# Shaping a minibinder for a Pseudomonas secretin/TonB domain protein

The target is a Pseudomonas protein containing a secretin/TonB short N-terminal domain; the sequence may represent just one domain. Its binding site spans a strand, a neighbouring helix and the loops beside them.

Target sequence: MDAAYPFHIEAQSLSETLLLIGRASGCTVSFKPDNTRDYQSQPINGRLSVRQAMGLALIDSDLETLQTRNGSLTVRKRGAAPRYVGEE

Starting minibinder, 64 residues: SKRMARIMSLAAQELWKSGKMSEKDLAELIDLILAGVGPNDLPKSLKKYEKDYKRLVAEHAKNA

Computed backbone of the complex, before any changes:
Amino acid sequence: MDAAYPFHIEAQSLSETLLLIGRASGCTVSFKPDNTRDYQSQPINGRLSVRQAMGLALIDSDLETLQTRNGSLTVRKRGAAPRYVGEE
Amino acid sequence: SKRMARIMSLAAQELWKSGKMSEKDLAELIDLILAGVGPNDLPKSLKKYEKDYKRLVAEHAKNA
Repeated sequence: MDAAYPFHIEAQSLSETLLLIGRASGCTVSFKPDNTRDYQSQPINGRLSVRQAMGLALIDSDLETLQTRNGSLTVRKRGAAPRYVGEE
Repeated sequence: SKRMARIMSLAAQELWKSGKMSEKDLAELIDLILAGVGPNDLPKSLKKYEKDYKRLVAEHAKNA
């Protein structure tokens, strides 16, 4: 995920920010609402890769991005016991 | 810390929004922030921003 995309996303709910990142980049971003419901994301501005945008979206949280084999992204709680593919 | 990384990100984006930092340099700085690099450890390519960046980081930390 090294291609750069223009992002201009205001501070808002993490769920909405994640949807906007996926839409702007064409990358599939999946998450469970229960993992993102209570998080607020900071603004994300600039011509950034999806990796950078996701890093900013999850900064100051206990969530992390996991890249799947087909290049899509999932969000899970950092430090949780490893889960097998498909549990996100 | 995670809070400090958020503060550094806000400071970096403010520099870019003010016109003081190029889009390319912003992207480089964001990578460093995500890797845990603090404002005292900027590479030579970003040293020109060090004074303003440190000031903005301190300002955001005070208001956080």

Binder helix 1 lies along target Gln42 to Gly46 and reaches Ile59 and Asp60, while binder helix 2 meets target Arg47 to Leu56. Each design alters the template, meaning the best design so far. All structures and binding outcomes here come from computation, and none has been measured.

## 1. Ala5Leu and Glu23Phe

Do Ala5Leu and Glu23Phe raise, lower or preserve binding? They are predicted to lower it. Binder Leu5 rests on target Ile59 as alanine did, and Phe23 adds target Gly46 to the existing Arg47 contact. However, binder Lys2 loses its hydrogen bond to the target's Ser61 backbone. Removing a negative charge beside Arg47 may also hurt.

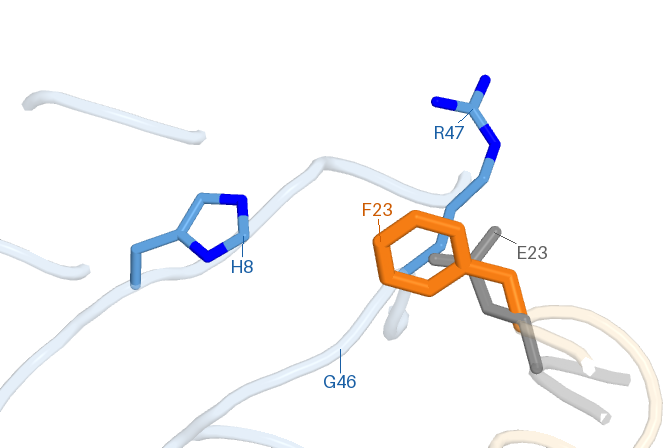
Glu23Phe, with the old side chain gray, the new one orange, and target His8, Gly46 and Arg47 blue. Throughout, dashed lines are the polar contacts of just the one model drawn; the description keeps to bonds found in a majority of the models.

## 2. Ala27Glu and Asp31Tyr

Are Ala27Glu and Asp31Tyr deleterious to binding? Yes, severely so in the prediction. In the template, both positions hydrogen-bond to target Gln52, and Asp31 forms a salt bridge with target Arg51. Tyrosine cannot replace that charge pairing, a plausible cost, although the design cannot be placed reliably enough to inspect.

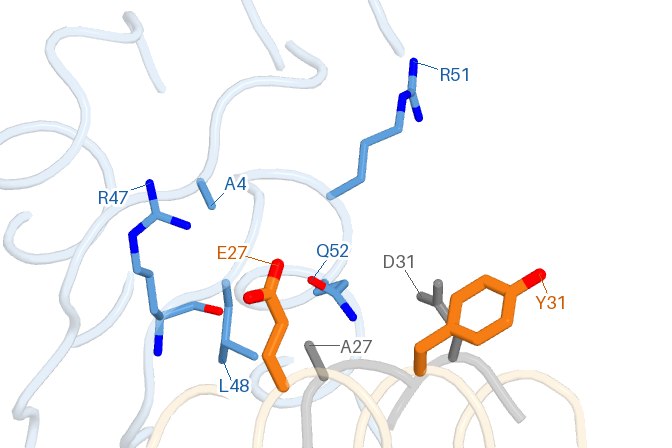
Ala27Glu and Asp31Tyr with target Arg47, Arg51 and Gln52.

## 3. Leu10Tyr and Glu23Phe

How do Leu10Tyr and Glu23Phe affect recognition of the target? Predicted recognition suffers greatly. The original residues lie against target Pro43 and Arg47, respectively; where their replacements sit is uncertain. Since Phe23 accompanies a smaller loss in design 1, suspicion falls on the bulky tyrosine, though it is never tested alone.

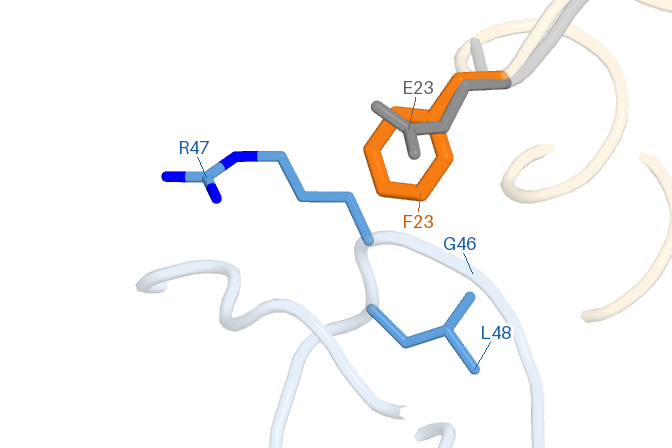
Glu23Phe overlaid on the template's pose, with target Gly46, Arg47 and Leu48.

## 4. Gln13Leu and Asp31Glu

Does binding rise, fall or hold with Gln13Leu and Asp31Glu? It is predicted to fall. Binder Gln13 hydrogen-bonds to the backbone of target Pro43 and Asn45, and to the Asn45 side chain. Nonpolar leucine merely rests on Pro43. Binder Glu31 keeps the salt bridge to target Arg51 and the hydrogen bond to Gln52, so losing glutamine seems the likelier cause.

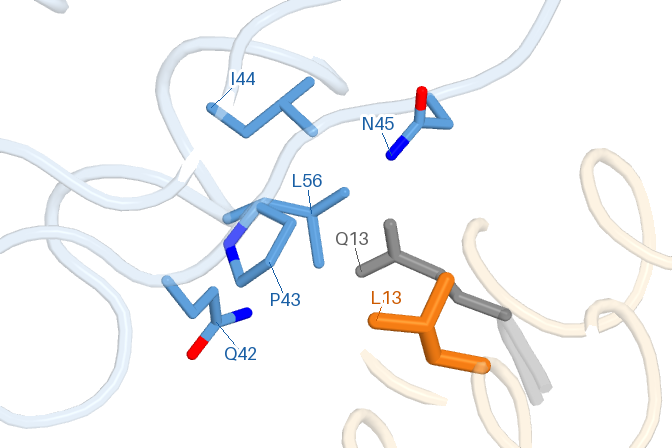
Gln13Leu with target Pro43, Ile44 and Asn45.

## 5. Ile30Met and Ile33Pro

Do Ile30Met and Ile33Pro harm binding? Yes, the computed loss is large, and no trustworthy complex emerges. In the template, Ile30 nestles against target Leu48, Gln52 and Leu56, while Ile33 only grazes target Ile59. Proline lacks the backbone hydrogen that helices rely on, so it may distort helix 2; flexible methionine could also fit less snugly.

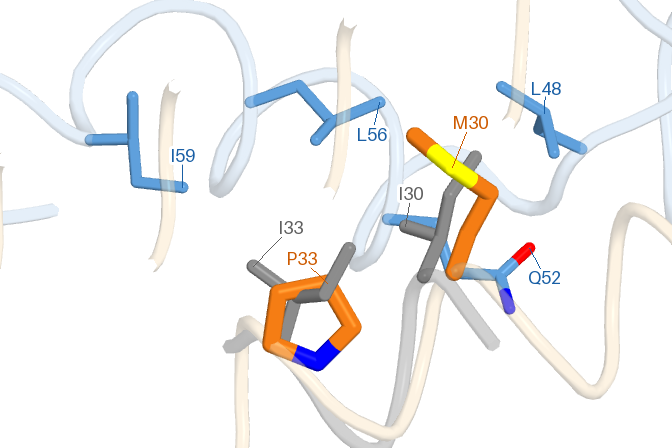
Ile30Met and Ile33Pro with target Leu48, Gln52, Leu56 and Ile59.

## 6. Gln13Tyr and Leu34Gln

What do Gln13Tyr and Leu34Gln mean for recognition? It suffers badly in the model, leaving the binder's placement unclear. Tyrosine probably cannot reproduce the hydrogen bonds from binder Gln13 to target Pro43 and Asn45. Meanwhile, Gln34 puts a polar group where leucine covered target Gly55, a spot left open by glycine's lack of a side chain.

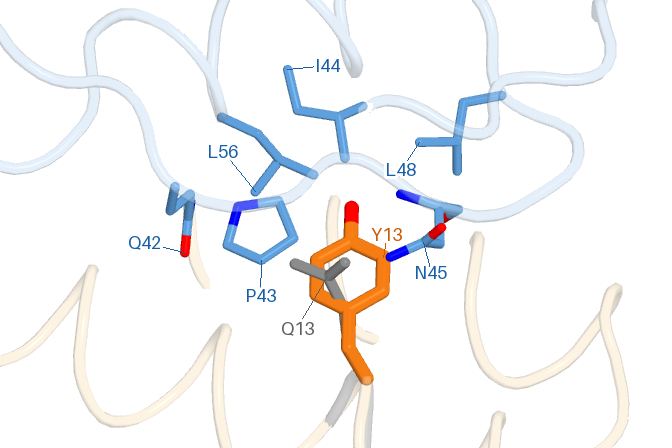
Gln13Tyr overlaid on the template's pose, with target Pro43, Ile44 and Asn45.

## 7. Lys2Arg and Leu26Asn

Do Lys2Arg and Leu26Asn raise, lower or preserve binding? They are predicted to raise it, and both enter the template. Binder Arg2 keeps lysine's contacts with target Asp60 and Ser61. On helix 2, Leu26 only brushed target Asn45 and Gly46, whereas Asn26 hydrogen-bonds to the Asn45 backbone. A small amide suits exposed strand backbone, which may explain the gain. Binder Leu34 also reaches target Gln52.

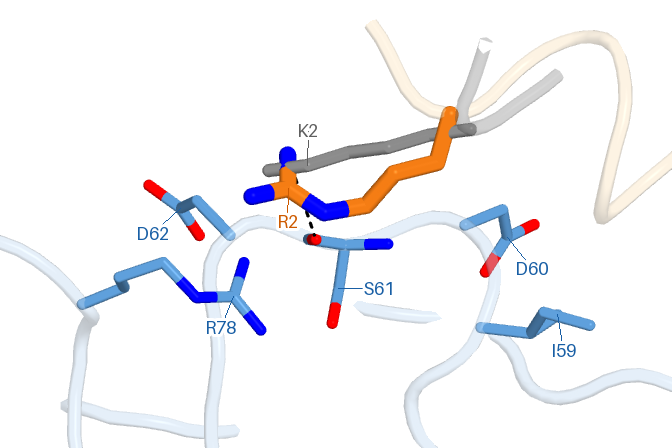
Lys2Arg with target Asp60, Ser61 and Arg78.

## 8. Asp52Glu and Ala61Glu

Are Asp52Glu and Ala61Glu deleterious? No, they are predicted to be about neutral, and the template stands. Both positions lie on binder helix 3 and make no lasting target contact before or after. Binder Arg2 loses its hydrogen bond to target Ser61 without evident cost.

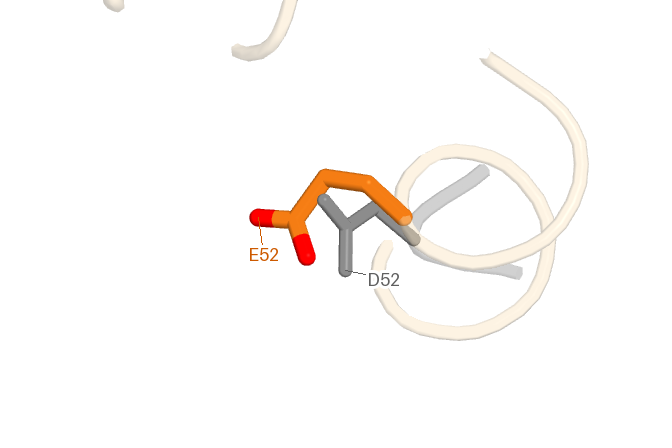
Asp52Glu, with no target residue near enough to draw.

## 9. Leu10His and Ile30Leu

How does recognition respond to Leu10His and Ile30Leu? It is predicted to suffer greatly. Binder His10 presses on target Gln42, which leucine scarcely reached. Binder Leu30 retains target Leu48 and Leu56 but loses Gln52. A polar ring or altered branching might fit poorly, but these modest contact changes hardly explain so large a drop.

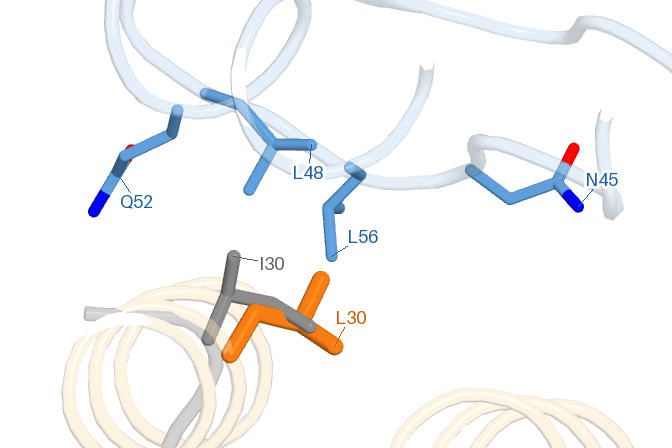
Ile30Leu with target Leu48, Gln52 and Leu56.

## 10. Arg2Lys and Ala61Glu

Do Arg2Lys and Ala61Glu strengthen, weaken or preserve binding? They roughly preserve predicted binding, and neither is kept. Binder Lys2 still touches target Asp60 but lacks the Ser61 hydrogen bond, while Glu61 makes no steady contact. Because restoring lysine matters so little, Asn26 probably accounts for the gain in design 7.

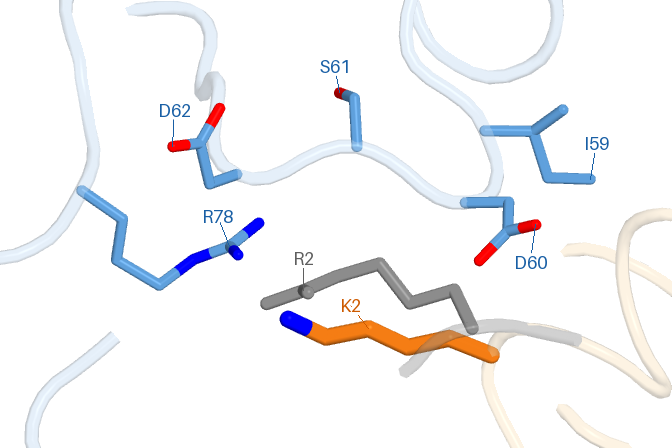
Arg2Lys with target Asp60, Ser61 and Arg78.

## 11. Ala27Lys and Leu34Met

Are Ala27Lys and Leu34Met detrimental? Yes, modelled binding weakens. Binder Lys27 keeps the backbone hydrogen bond to target Gln52 and adds packing against it and target Ala4. Binder Met34 retains target Gly55 but loses Gln52. Extra contacts need not help: here they bring positive charge towards a surface already bearing Arg47 and Arg51, possibly at a cost.

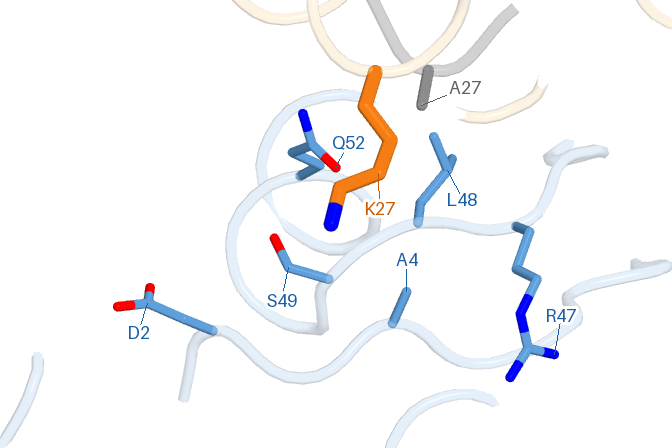
Ala27Lys with target Ala4, Arg47 and Gln52.

## 12. Arg2Gln and Ala27Leu

What effect do Arg2Gln and Ala27Leu have on recognition? Computed recognition suffers. Binder Gln2 hydrogen-bonds to the backbone of target Ile59 as well as Ser61, and Leu27 reaches target Leu48 while keeping the Gln52 bond. These contacts do not explain the decline; lost charge near target Asp60 or added bulk at position 27 might.

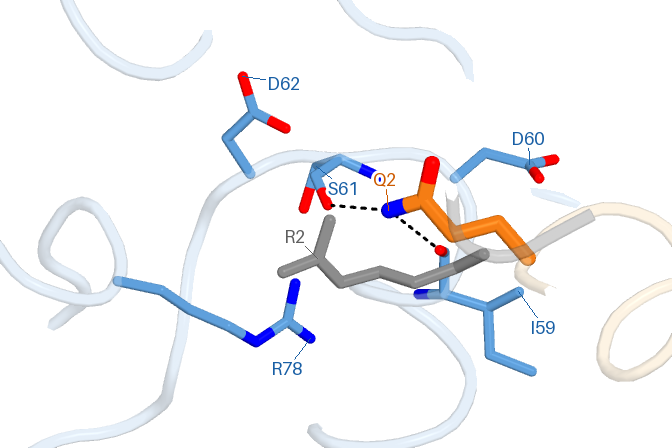
Arg2Gln with target Ile59, Asp60 and Ser61.

## 13. Met4Arg and Glu23Asp

Does binding rise, fall or hold with Met4Arg and Glu23Asp? It is predicted to rise, and both join the template. Binder position 4 has no stable contact either way. Asp23 lies against target Arg47 as glutamate did, keeping the complementary charge on a shorter side chain. Binder Arg2, Leu10 and Gln13 gain packing on target Asp62, Pro43 and Ile44, respectively, suggesting a subtle resettling that cannot be assigned to either substitution.

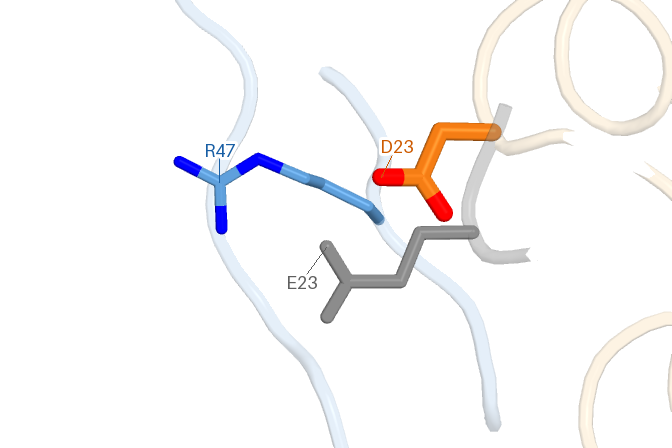
Glu23Asp with target Arg47.

## 14. Ser1His and Ala35Leu

Are Ser1His and Ala35Leu deleterious to binding? Yes, according to the prediction. Neither the binder's first residue nor position 35 on helix 2 engages the target steadily, before or after. Binder Arg2 loses its hold on target Asp60 and Ser61, but the cause of the decline remains unclear.

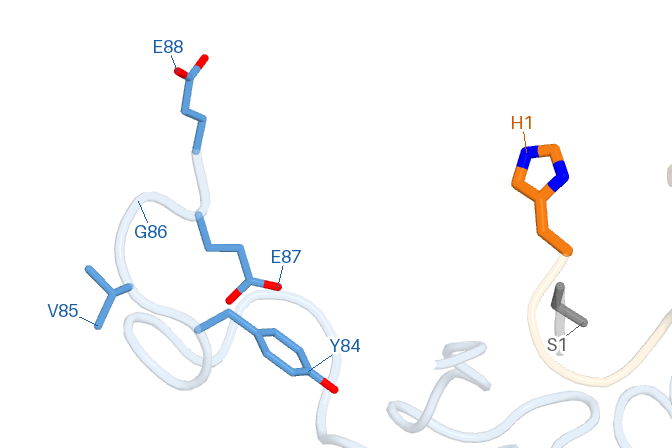
Ser1His with target Tyr84 through Glu88.

## 15. Arg2Lys and Trp16His

How well does the binder recognise its target with Arg2Lys and Trp16His? Predicted recognition falls sharply. Binder Trp16 spreads across target His8, Asn45, Gly46 and Arg47, while the smaller histidine only skims Asn45 and Gly46. Binder Gln13 loses contacts with the strand too, and Lys2 gives up arginine's packing. Since design 10 tolerates lysine, losing tryptophan's broad ring is the likelier cause.

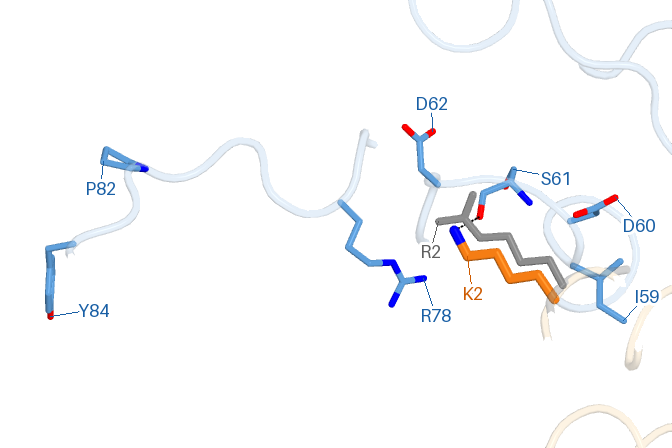
Arg2Lys with target Asp60, Ser61, Asp62 and Arg78.

## 16. Ser1Thr and Arg6Phe

Do Ser1Thr and Arg6Phe raise, lower or preserve binding? They lower predicted binding greatly. Binder position 1 still has no regular partner. On helix 1, Phe6 meets target Gln42, Ile59 and Asp60 just as arginine did, but cannot form its salt bridge with Asp60, suggesting that charge matters here. Binder Trp16 also loses contact with target Arg47.

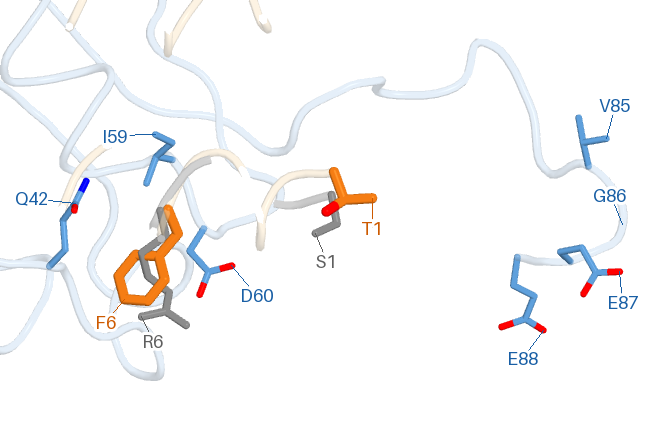
Arg6Phe and Ser1Thr with target Gln42, Ile59, Asp60 and Val85 through Glu88.

## 17. Ala27His and Asp31Asn

Do Ala27His and Asp31Asn harm binding? Yes, it is expected to weaken. Binder His27 adds packing and hydrogen bonding with target Gln52. Binder Asn31 still hydrogen-bonds to Gln52 but, being neutral, forfeits the salt bridge to target Arg51. That loss may outweigh histidine's contacts, or the larger residue may itself be unwelcome.

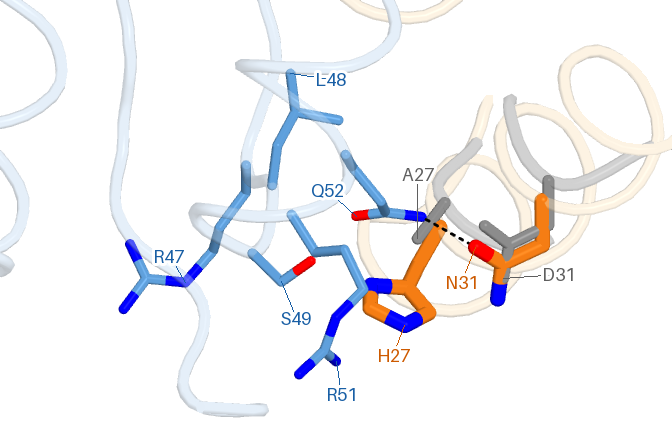
Ala27His and Asp31Asn with target Arg51 and Gln52.

## 18. Arg3Tyr and Ser18Arg

What happens to recognition with Arg3Tyr and Ser18Arg? It is predicted to improve, and both are kept. Binder Arg3 only grazed target Asp60, and neither Tyr3 nor either residue at position 18 contacts the target consistently. Binder Arg2 even loses its contacts with target Ser61 and Asp62. The interface does not explain this gain; an effect on the binder's own fold is one possibility.

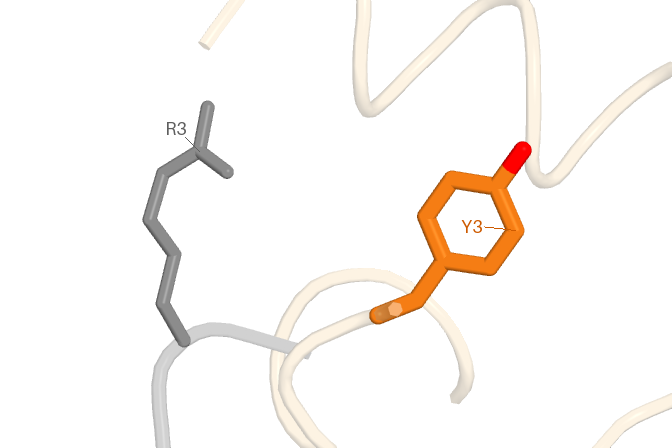
Arg3Tyr, with the previous binder overlaid on the new pose and no target residue near enough to draw.

## What this target wants from a binder

Design 18 is the best overall and is predicted to bind far better than the starting minibinder. It carries Lys2Arg, Arg3Tyr, Met4Arg, Ser18Arg, Glu23Asp and Leu26Asn.

Final sequence: SRYRARIMSLAAQELWKRGKMSDKDNAELIDLILAGVGPNDLPKSLKKYEKDYKRLVAEHAKNA

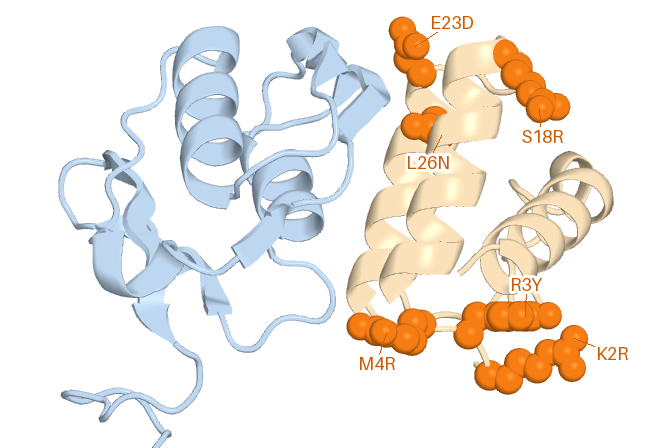
The final complex, with the target pale blue, the binder pale orange and side chains that differ from the start as orange spheres.

Because substitutions come in pairs, preferences at single positions are inferences. Along the target's strand and the loop before it, the predictions favor hydrogen-bonding side chains flanked by close packing. Binder Gln13 bonds to target Pro43 and Asn45, with Leu10 on Pro43 and the broad Trp16 ring over Asn45 to Arg47. A small amide at binder position 26 also appears helpful, although its backbone bond is not among the final design's main contacts.

Against the target's helix, they favor the nonpolar shapes of binder Ile30, on target Leu48 and Leu56, and binder Leu34, on target Gly55 and Ile59. Position 27 seems best left small, as every design enlarging it fares worse. Around this core they favor complementary charges: binder Arg6 near target Asp60, Asp23 beside target Arg47, and Asp31 paired with target Arg51.

The predictions discourage removing those charges, replacing Gln13, shrinking Trp16, placing a ring at position 10 or putting proline in helix 2. They favor matching shape and chemistry over simply adding contacts.